Side-chain choices in an antibody against a MoaD/ThiS protein

The surface covered by the binder combined exposed strands, nearby helical segments and a glycine-rich C-terminal loop. It belonged to a MoaD/ThiS family protein from a Chloroflexota bacterium, and the binder was an antibody Fv. All structures and binding effects described here were computed, not measured.

Target sequence: MTVSVRIPRVLRGHTDGQAIVQLQAANMAELLDSLYRDFPSLRESLGGGSEDVLKFTNFFINDTEVVERGGMAAELSDGDTVTILPSMAGGYR

Starting design: VH: EVQLVESGGGVVQPGRSLRLSCAASGFTKGYNSDHWVRQAPGKGLEWVAVIDSYGSRKYYADSVKGRFTISRDNSKSTLYLQMNNLRAEDTAVYYCARAHIDIQSSPNNDGYHFSYWGQGTLVTVSS VL: QSVLTQPPSVSAAPGQKVTISCSGSSSNIENLLVSWYQQLPGTAPKLLIYDDDERPSGIPDRFSGSKSGTSATLGITGLQTGDEADYYCGTADYSRDEYVFGGGTKLTVL

Folding the sequences together gives this model.
Amino acid sequence: MTVSVRIPRVLRGHTDGQAIVQLQAANMAELLDSLYRDFPSLRESLGGGSEDVLKFTNFFINDTEVVERGGMAAELSDGDTVTILPSMAGGYR
Amino acid sequence: EVQLVESGGGVVQPGRSLRLSCAASGFTKGYNSDHWVRQAPGKGLEWVAVIDSYGSRKYYADSVKGRFTISRDNSKSTLYLQMNNLRAEDTAVYYCARAHIDIQSSPNNDGYHFSYWGQGTLVTVSS
Amino acid sequence: QSVLTQPPSVSAAPGQKVTISCSGSSSNIENLLVSWYQQLPGTAPKLLIYDDDERPSGIPDRFSGSKSGTSATLGITGLQTGDEADYYCGTADYSRDEYVFGGGTKLTVL
Repeated sequence: MTVSVRIPRVLRGHTDGQAIVQLQAANMAELLDSLYRDFPSLRESLGGGSEDVLKFTNFFINDTEVVERGGMAAELSDGDTVTILPSMAGGYR
Repeated sequence: EVQLVESGGGVVQPGRSLRLSCAASGFTKGYNSDHWVRQAPGKGLEWVAVIDSYGSRKYYADSVKGRFTISRDNSKSTLYLQMNNLRAEDTAVYYCARAHIDIQSSPNNDGYHFSYWGQGTLVTVSS
Repeated sequence: QSVLTQPPSVSAAPGQKVTISCSGSSSNIENLLVSWYQQLPGTAPKLLIYDDDERPSGIPDRFSGSKSGTSATLGITGLQTGDEADYYCGTADYSRDEYVFGGGTKLTVL
């Protein structure tokens, strides 16, 4: 599954200035693993780990918040867009 | 028409409680960061609290922690501020403000700039 | 003692240019996004600049924002008497888990 990930401006320093990155993933957990593999410094900025990431960072699959789609197990389809919206405190680093 | 309208301000004695409401209307679907911002007479703006669209993420200024509670009722499109143990220094005009993000259009901002403001409601805490 | 420091007042004649500074730290201005708000007398604040240097629809290009290090600047050219207002910078602060405003700058157009 090819998925587009939209990177908020405050995090683009971690993605070499890219506003959108393309990743291969079948679900949100795989997406995060691929994202951290390609951009390791994002791990701290997105809440410090996979178990607590949804406490500190909102993810949207297209226009639907990922918590409504099953959280980190949420399935992704080819051509989906995942939008990252960090919380006030946890997503800025 | 996009609109935020505060209500519930008034005159109260120190130590009492007051609940403010902010009704939101006319907004498109998207993610919101809803805030209370206050301004004491003749003074500058002071940020008070924030709540996200799901009501699960809340942050407070140190000056109000433990006394104020922000909440929302999405079925009524209404934001609340419960103010307990009020003090004279809480006297201010209280604004609700919204950072609105249309996820489908552009996620460029961080959701923490206030594109929309109500006209405010006055809270006076005096004996 | 505001987390973000602004001059208390600035003034200039109509048609001239003014800048308003906002000084912060690495936990806010340097690494996060700055907004500017205009508050006309007796009214609610209005968003003037967001994301350091972007203008909302309806804000003329004589208003501009910029940032260098821990300092942000609002620029206003072609001053008009209707620009007399209080101006606030604002940003999130990740060390405090708060949003913070500067103390405000009163602009007088003489």

H: and L: mark the antibody's heavy and light chains, each numbered sequentially, and residues without a prefix belong to the target. Each candidate was compared with the working design, meaning the best one up to that point.

The first candidate, H:p.Asn109Phe, replaced a CDR-H3 residue that only grazed Leu85. Predicted affinity was essentially unchanged, and the substitution was set aside. The ring lay against Thr83 and Leu85, but this extra packing brought no evident benefit.

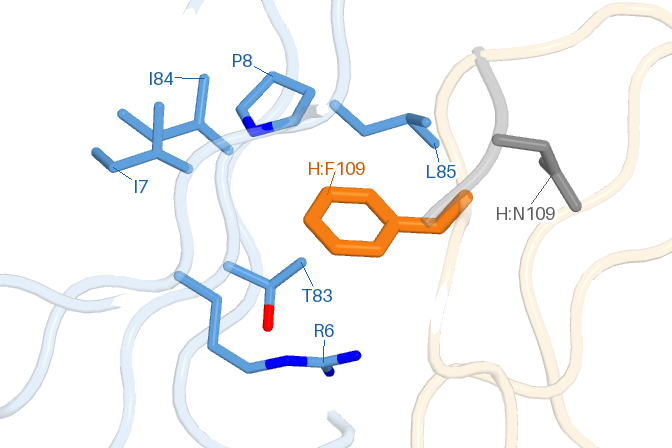
H:p.Asn109Phe near Thr83 and Leu85, with the old side chain gray, the new one orange and target residues blue. Only one of the repeated predictions is pictured each time, with dashes for its possible hydrogen bonds; the text follows the consensus of the predictions, so the two can differ.

H:p.Ile103Asp altered a CDR-H3 residue that packed against Phe60 and formed a backbone hydrogen bond with Arg6. Predicted affinity fell sharply, and no reliable binding arrangement emerged. A carboxylate probably suited this site poorly, facing an aromatic ring with acidic Asp63 nearby.

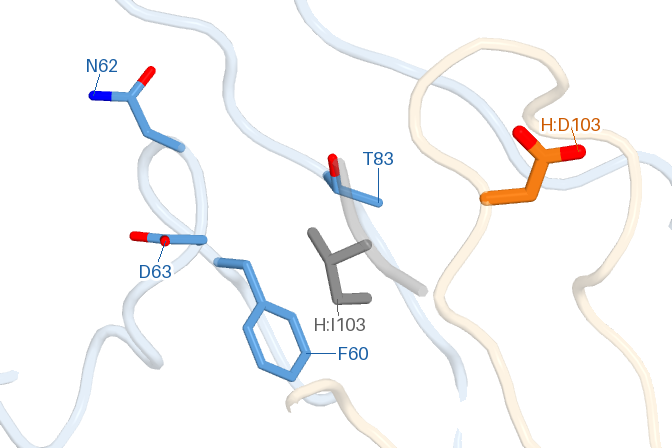
H:p.Ile103Asp overlaid on the earlier pose, near Phe60, Asn62, Asp63 and Thr83.

Next came H:p.Val50Thr + H:p.Arg57Asp + H:p.Tyr59Arg + L:p.Leu32Pro. H:Val50 and H:Tyr59 had contacted Met88, the latter also Ala89, while L:Leu32 touched Tyr92. H:Arg57 had hydrogen-bonded to Asn58 and the backbone of Leu54, Lys55 and Thr57. The candidate was predicted to bind far worse and could not be placed with confidence. More polar surroundings for Met88 and the charge reversal at H:57 were plausible but inseparable causes.

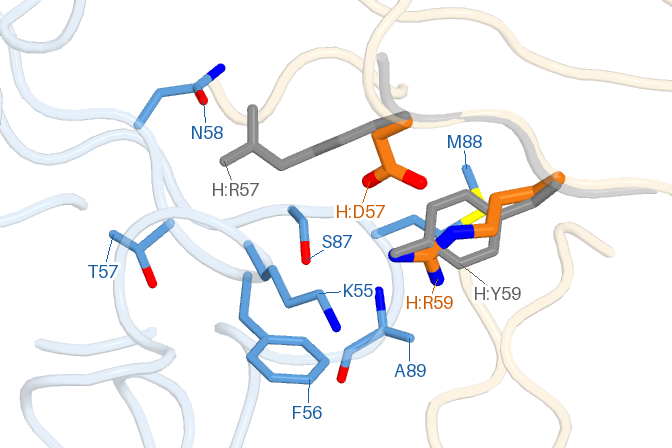
H:p.Arg57Asp + H:p.Tyr59Arg overlaid on the earlier pose, near Lys55, Asn58, Met88 and Ala89.

L:p.Asp51Ile changed a CDR-L2 residue with a backbone hydrogen bond to Arg9. The substitution was computed to be neutral and was not kept. Isoleucine merely brushed Arg9, suggesting that the bond was dispensable here.

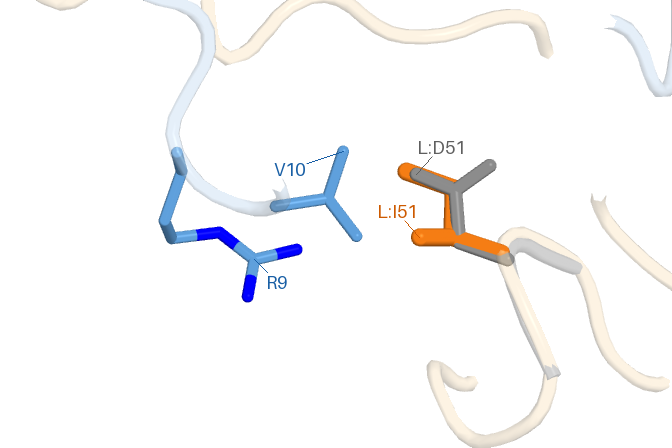
L:p.Asp51Ile near Arg9 and Val10, with the old binder overlaid on the new pose.

In CDR-H2, H:p.Asp52Asn replaced an aspartate in marginal contact with Asn58. Predicted affinity increased, and this became the working design. The amide hydrogen-bonded to Glu65 and touched Met88, while H:Ser56 bonded to Glu68 and H:Arg57 formed a salt bridge with Glu65. Removing a negative charge probably let the loop approach these glutamates, outweighing losses such as the bond from H:Tyr31 to Asn58.

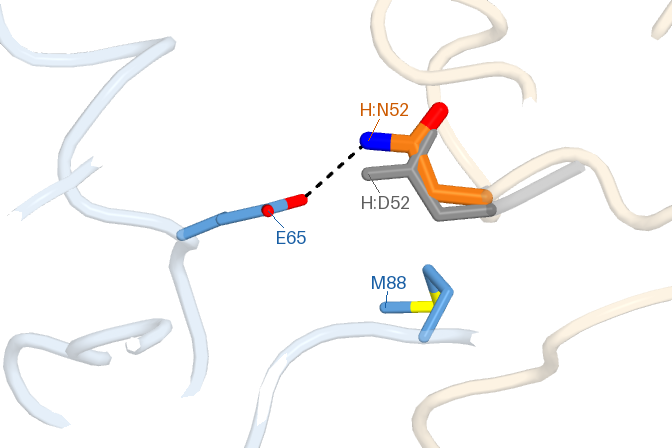
H:p.Asp52Asn near Glu65 and Met88, with the old binder overlaid on the new pose.

H:p.Pro107Glu + H:p.Asn108Asp + L:p.Tyr94Ile + L:p.Asp97Trp involved both CDR3 loops. H:Pro107 had a backbone hydrogen bond to Arg12, and H:Asn108 skimmed Arg9 and Arg12. L:Tyr94 rested on Gly91 and Tyr92, while L:Asp97 grazed Ala89 and Gly90. The set was computed to be unfavorable. H:Asp108 gained a salt bridge to Arg12 and L:Trp97 covered Phe56 and Ala89, but the bond from H:107 vanished. Losing proline's rigidity may have offset the gains.

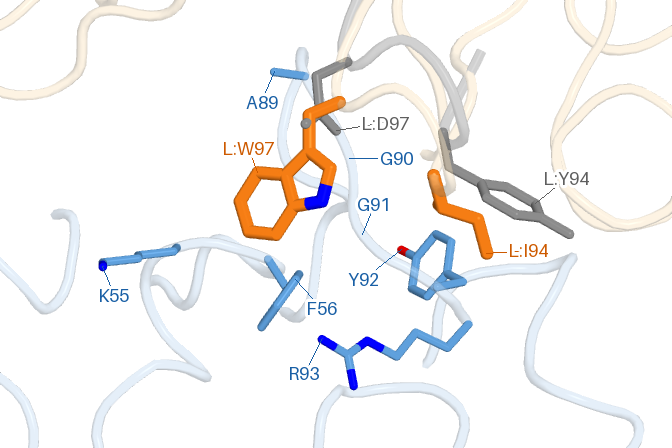
L:p.Tyr94Ile + L:p.Asp97Trp near Phe56, Ala89, Gly91 and Tyr92.

H:p.Asn109Phe was then tried in the new background, where the asparagine lightly touched Arg6, Thr83, Ile84 and Leu85. This time predicted affinity decreased. The ring packed against Arg6, Pro8 and Thr83, while H:Tyr112 lost its hydrogen bond and packing with Pro86. The ring's bulk may have disturbed its neighbors in this setting.

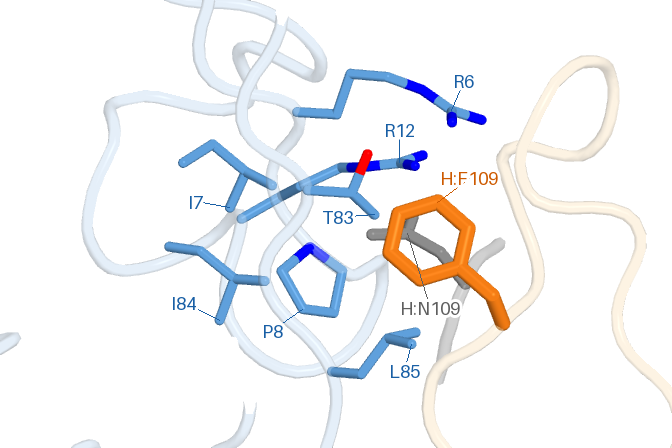
H:p.Asn109Phe near Arg6, Pro8, Thr83 and Leu85.

Another candidate combined H:p.Arg57Glu + H:p.Asn108Gly + H:p.Tyr112Trp + L:p.Tyr94Trp. H:Arg57 had bonded to Leu54, Asn58 and Glu65, and H:Tyr112 to Asn58 and Pro86 while lying along Pro86 to Met88. H:Asn108 still skimmed Arg9 and Arg12, and L:Tyr94 still met Gly91 and Tyr92. The candidate was predicted to bind worse. The antibody shifted, H:Trp112 bonded to the Ser87 backbone, and CDR-H2 lost its bonds to Glu65 and Glu68. Repulsion from H:Glu57 may have contributed.

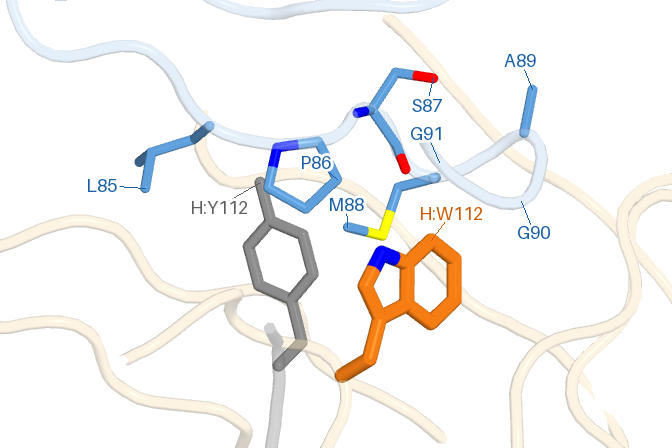
H:p.Tyr112Trp beside the target segment from Leu85 to Gly91.

H:p.Ser33Glu + H:p.Tyr54Arg + H:p.Arg57Lys + H:p.Asn109Phe followed. H:Ser33 had touched Met88, and H:Tyr54 had lain against Glu65 and Glu68. H:Arg57 bonded to Leu54, Asn58 and Glu65, and H:Asn109 had only glancing contacts around Thr83. The combination was computed to be favorable and was carried forward.

In a shifted pose, H:Glu33 hydrogen-bonded to Ser87 and the backbone of Met88, Ala89 and Gly90. H:Arg54 met Val67 and Glu68, H:Lys57 touched Ala89, and H:Phe109 covered Arg6, Pro8, Thr83 and Leu85. A carboxylate is well suited to gathering a loop's backbone amides, which may have helped, although no substitution's share was isolated.

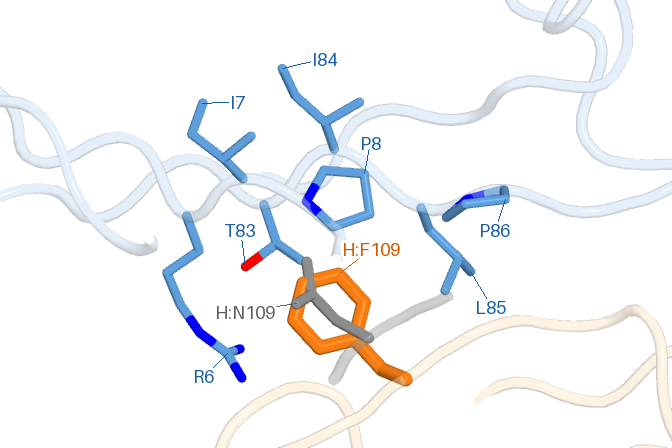
H:p.Asn109Phe, one substitution of this set, near Arg6, Pro8, Thr83 and Leu85.

In H:p.Lys57Ala + L:p.Asp93Gly + L:p.Tyr94Glu + L:p.Tyr99Lys, the old residues had touched, respectively, Ala89, Phe56 (faintly), Val53 with Lys55 and Phe56, and Met88. Predicted affinity dropped. H:Ala57 still met Ala89, but the new light-chain residues made little contact, and the shifted pose cost H:Glu33 its bond to Gly90. Replacing aromatic rings with charges probably left this largely nonpolar patch poorly covered.

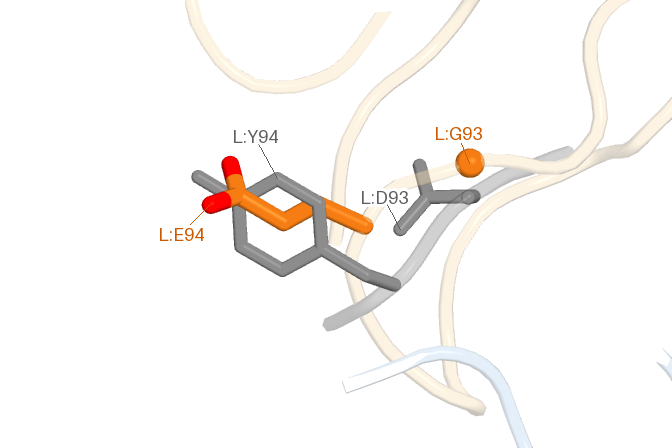
L:p.Asp93Gly + L:p.Tyr94Glu, with the old binder overlaid on the new pose and no target residue close enough to draw.

The next set was H:p.His35Arg + H:p.Tyr112Thr + L:p.Asp51Tyr + L:p.Glu54Asp. H:His35 had grazed Met88, and H:Tyr112 had bonded to the Phe56 backbone and lain along Pro86 to Met88. L:Asp51 and L:Glu54 had engaged Arg9. The result was computed to be unfavorable. The antibody moved and L:Tyr51 reached Val10 and Pro86, but H:Thr112 and L:Asp54 had no lasting contacts. H:Trp47 and H:Val50 also left Met88, so a looser hold on the C-terminal loop was a plausible cause.

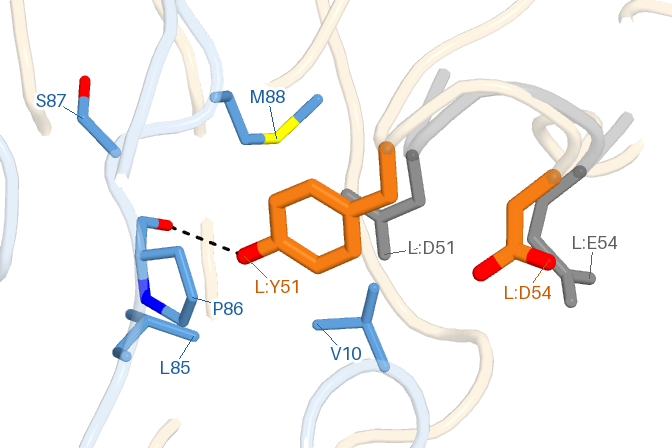
L:p.Asp51Tyr + L:p.Glu54Asp near Val10 and Pro86, with the old binder overlaid on the new pose.

H:p.Gln104Met replaced a residue resting against Asp63. Predicted affinity held level, so glutamine stayed. Methionine touched both Asn62 and Asp63, polar neighbors that probably offered little reward for a hydrophobic side chain.

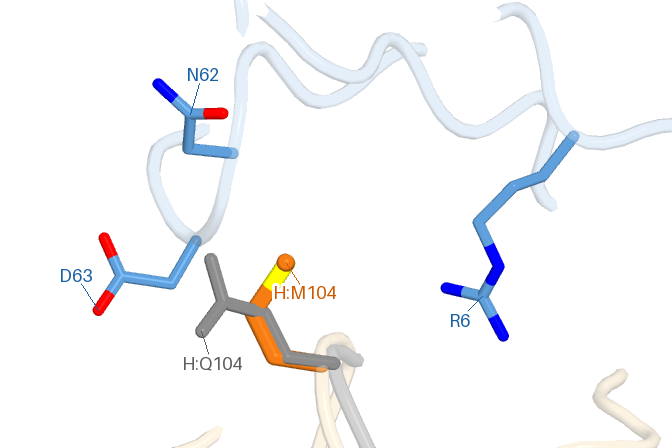
H:p.Gln104Met near Arg6, Asn62 and Asp63.

H:p.Glu33Ile + H:p.Lys57Arg + H:p.Tyr112Thr changed residues that had held Ser87 to Gly90, Ala89, and Phe56 with Pro86 to Met88, respectively. This candidate was predicted to bind worse. In a shifted pose, H:Arg57 bonded to the backbone of Leu54, Lys55 and Thr57, but H:Ile33 made no stable contact and H:Thr112 only brushed Met88. The arginine's bonds apparently could not replace the grip on the C-terminal loop.

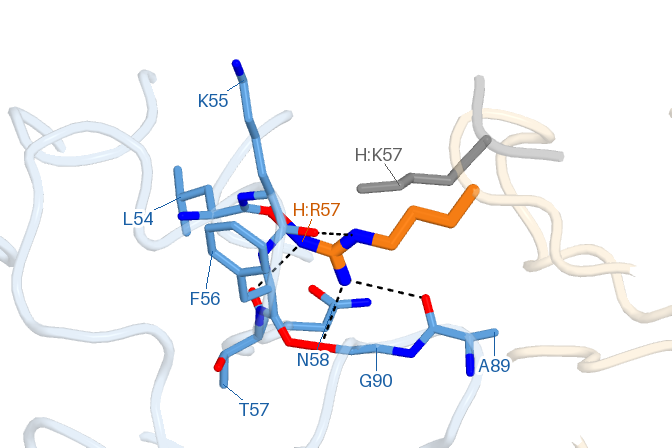
H:p.Lys57Arg near Leu54, Lys55, Phe56 and Thr57.

With H:p.Ser53Lys + H:p.Tyr112Asn + L:p.Ala92Val, H:Tyr112 was again changed at its site by Phe56 and Pro86 to Met88. H:Ser53 had made no lasting contact, and L:Ala92 had touched Phe56. Predicted affinity rose, and the set entered the working design. H:Asn112 touched Ser87 and bonded to the Met88 backbone, L:Val92 packed against Met88, and H:Lys53 stayed clear of the target. H:Asn108 gained a backbone bond with Arg9, although L:Glu54 lost its salt bridge there. A closer fit around Met88 may explain the gain, but individual contributions remained unresolved.

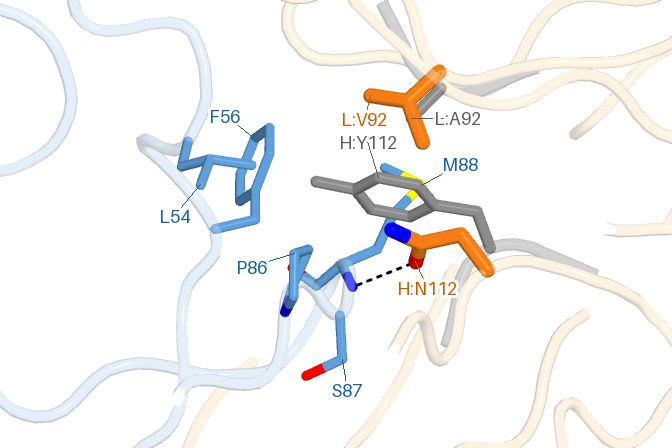
H:p.Tyr112Asn + L:p.Ala92Val near Phe56, Ser87 and Met88.

H:p.Arg54Pro replaced a residue that now formed a salt bridge with Glu65 and packed against Val67. The substitution was computed to be unfavorable. Proline scarcely reached Glu65, and the bond from H:Asn108 to Arg9 also disappeared. Lost reach and charge, or a constrained backbone, could account for this.

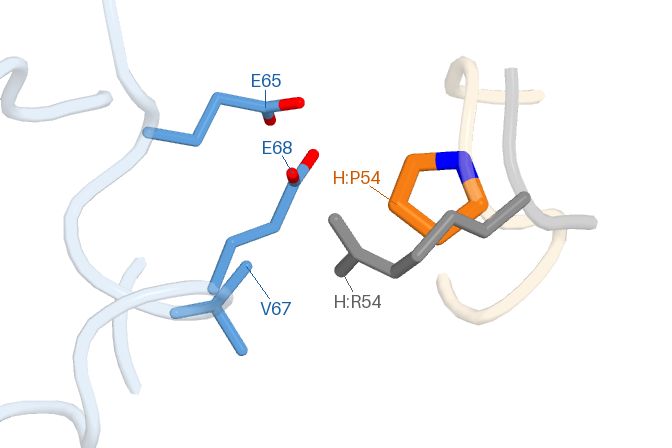
H:p.Arg54Pro near Glu65, Val67 and Glu68.

H:p.Phe109Leu exchanged the ring lying on Arg6, Ile7, Pro8 and Thr83. The candidate was predicted to bind better and was retained. Leucine kept the contacts with Arg6, Pro8 and Thr83, and H:Ser106 gained a backbone hydrogen bond to Arg6. The smaller side chain probably let CDR-H3 settle more comfortably.

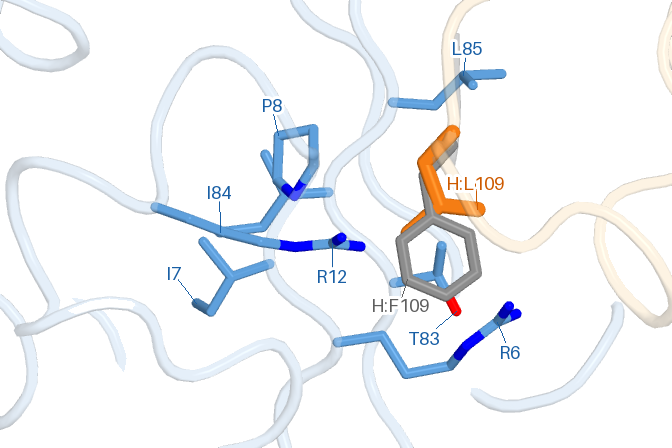
H:p.Phe109Leu near Arg6, Ile7, Pro8 and Thr83.

That candidate was the best overall, with a confidently modelled interface and much higher predicted affinity than the start. It carried H:p.Ser33Glu + H:p.Asp52Asn + H:p.Ser53Lys + H:p.Tyr54Arg + H:p.Arg57Lys + H:p.Asn109Leu + H:p.Tyr112Asn + L:p.Ala92Val.

Final design: VH: EVQLVESGGGVVQPGRSLRLSCAASGFTKGYNEDHWVRQAPGKGLEWVAVINKRGSKKYYADSVKGRFTISRDNSKSTLYLQMNNLRAEDTAVYYCARAHIDIQSSPNLDGNHFSYWGQGTLVTVSS VL: QSVLTQPPSVSAAPGQKVTISCSGSSSNIENLLVSWYQQLPGTAPKLLIYDDDERPSGIPDRFSGSKSGTSATLGITGLQTGDEADYYCGTVDYSRDEYVFGGGTKLTVL

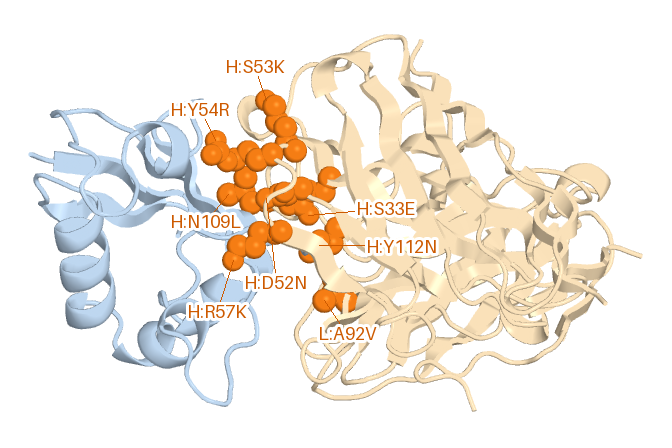
The final complex, with the target pale blue, the binder pale orange and side chains differing from the start as orange spheres.

The predictions favored a hydrophobic side chain at H:103 against Phe60 and Leu85, and leucine over phenylalanine at H:109 against Arg6, Pro8 and Thr83. Beside the acidic Glu65 and Glu68, they preferred neutral asparagine to aspartate at H:52 and arginine to proline at H:54. Aspartate at H:103 was the clearest single substitution to avoid.

On evidence from combined substitutions, the predictions also favored polar partners for the backbone of Met88 to Gly90, supplied by H:Glu33 and H:Asn112, and nonpolar cover for Met88 from H:Trp47, H:Val50, H:Tyr59, L:Val92 and L:Tyr99. Acidic L:Asp52 and L:Asp53 paired with Arg9, though neither was varied. Sets that put acids at H:57, threonine at H:112 or charges in place of the tyrosines around Met88 were disfavored, and extra packing alone did not reliably raise predicted affinity.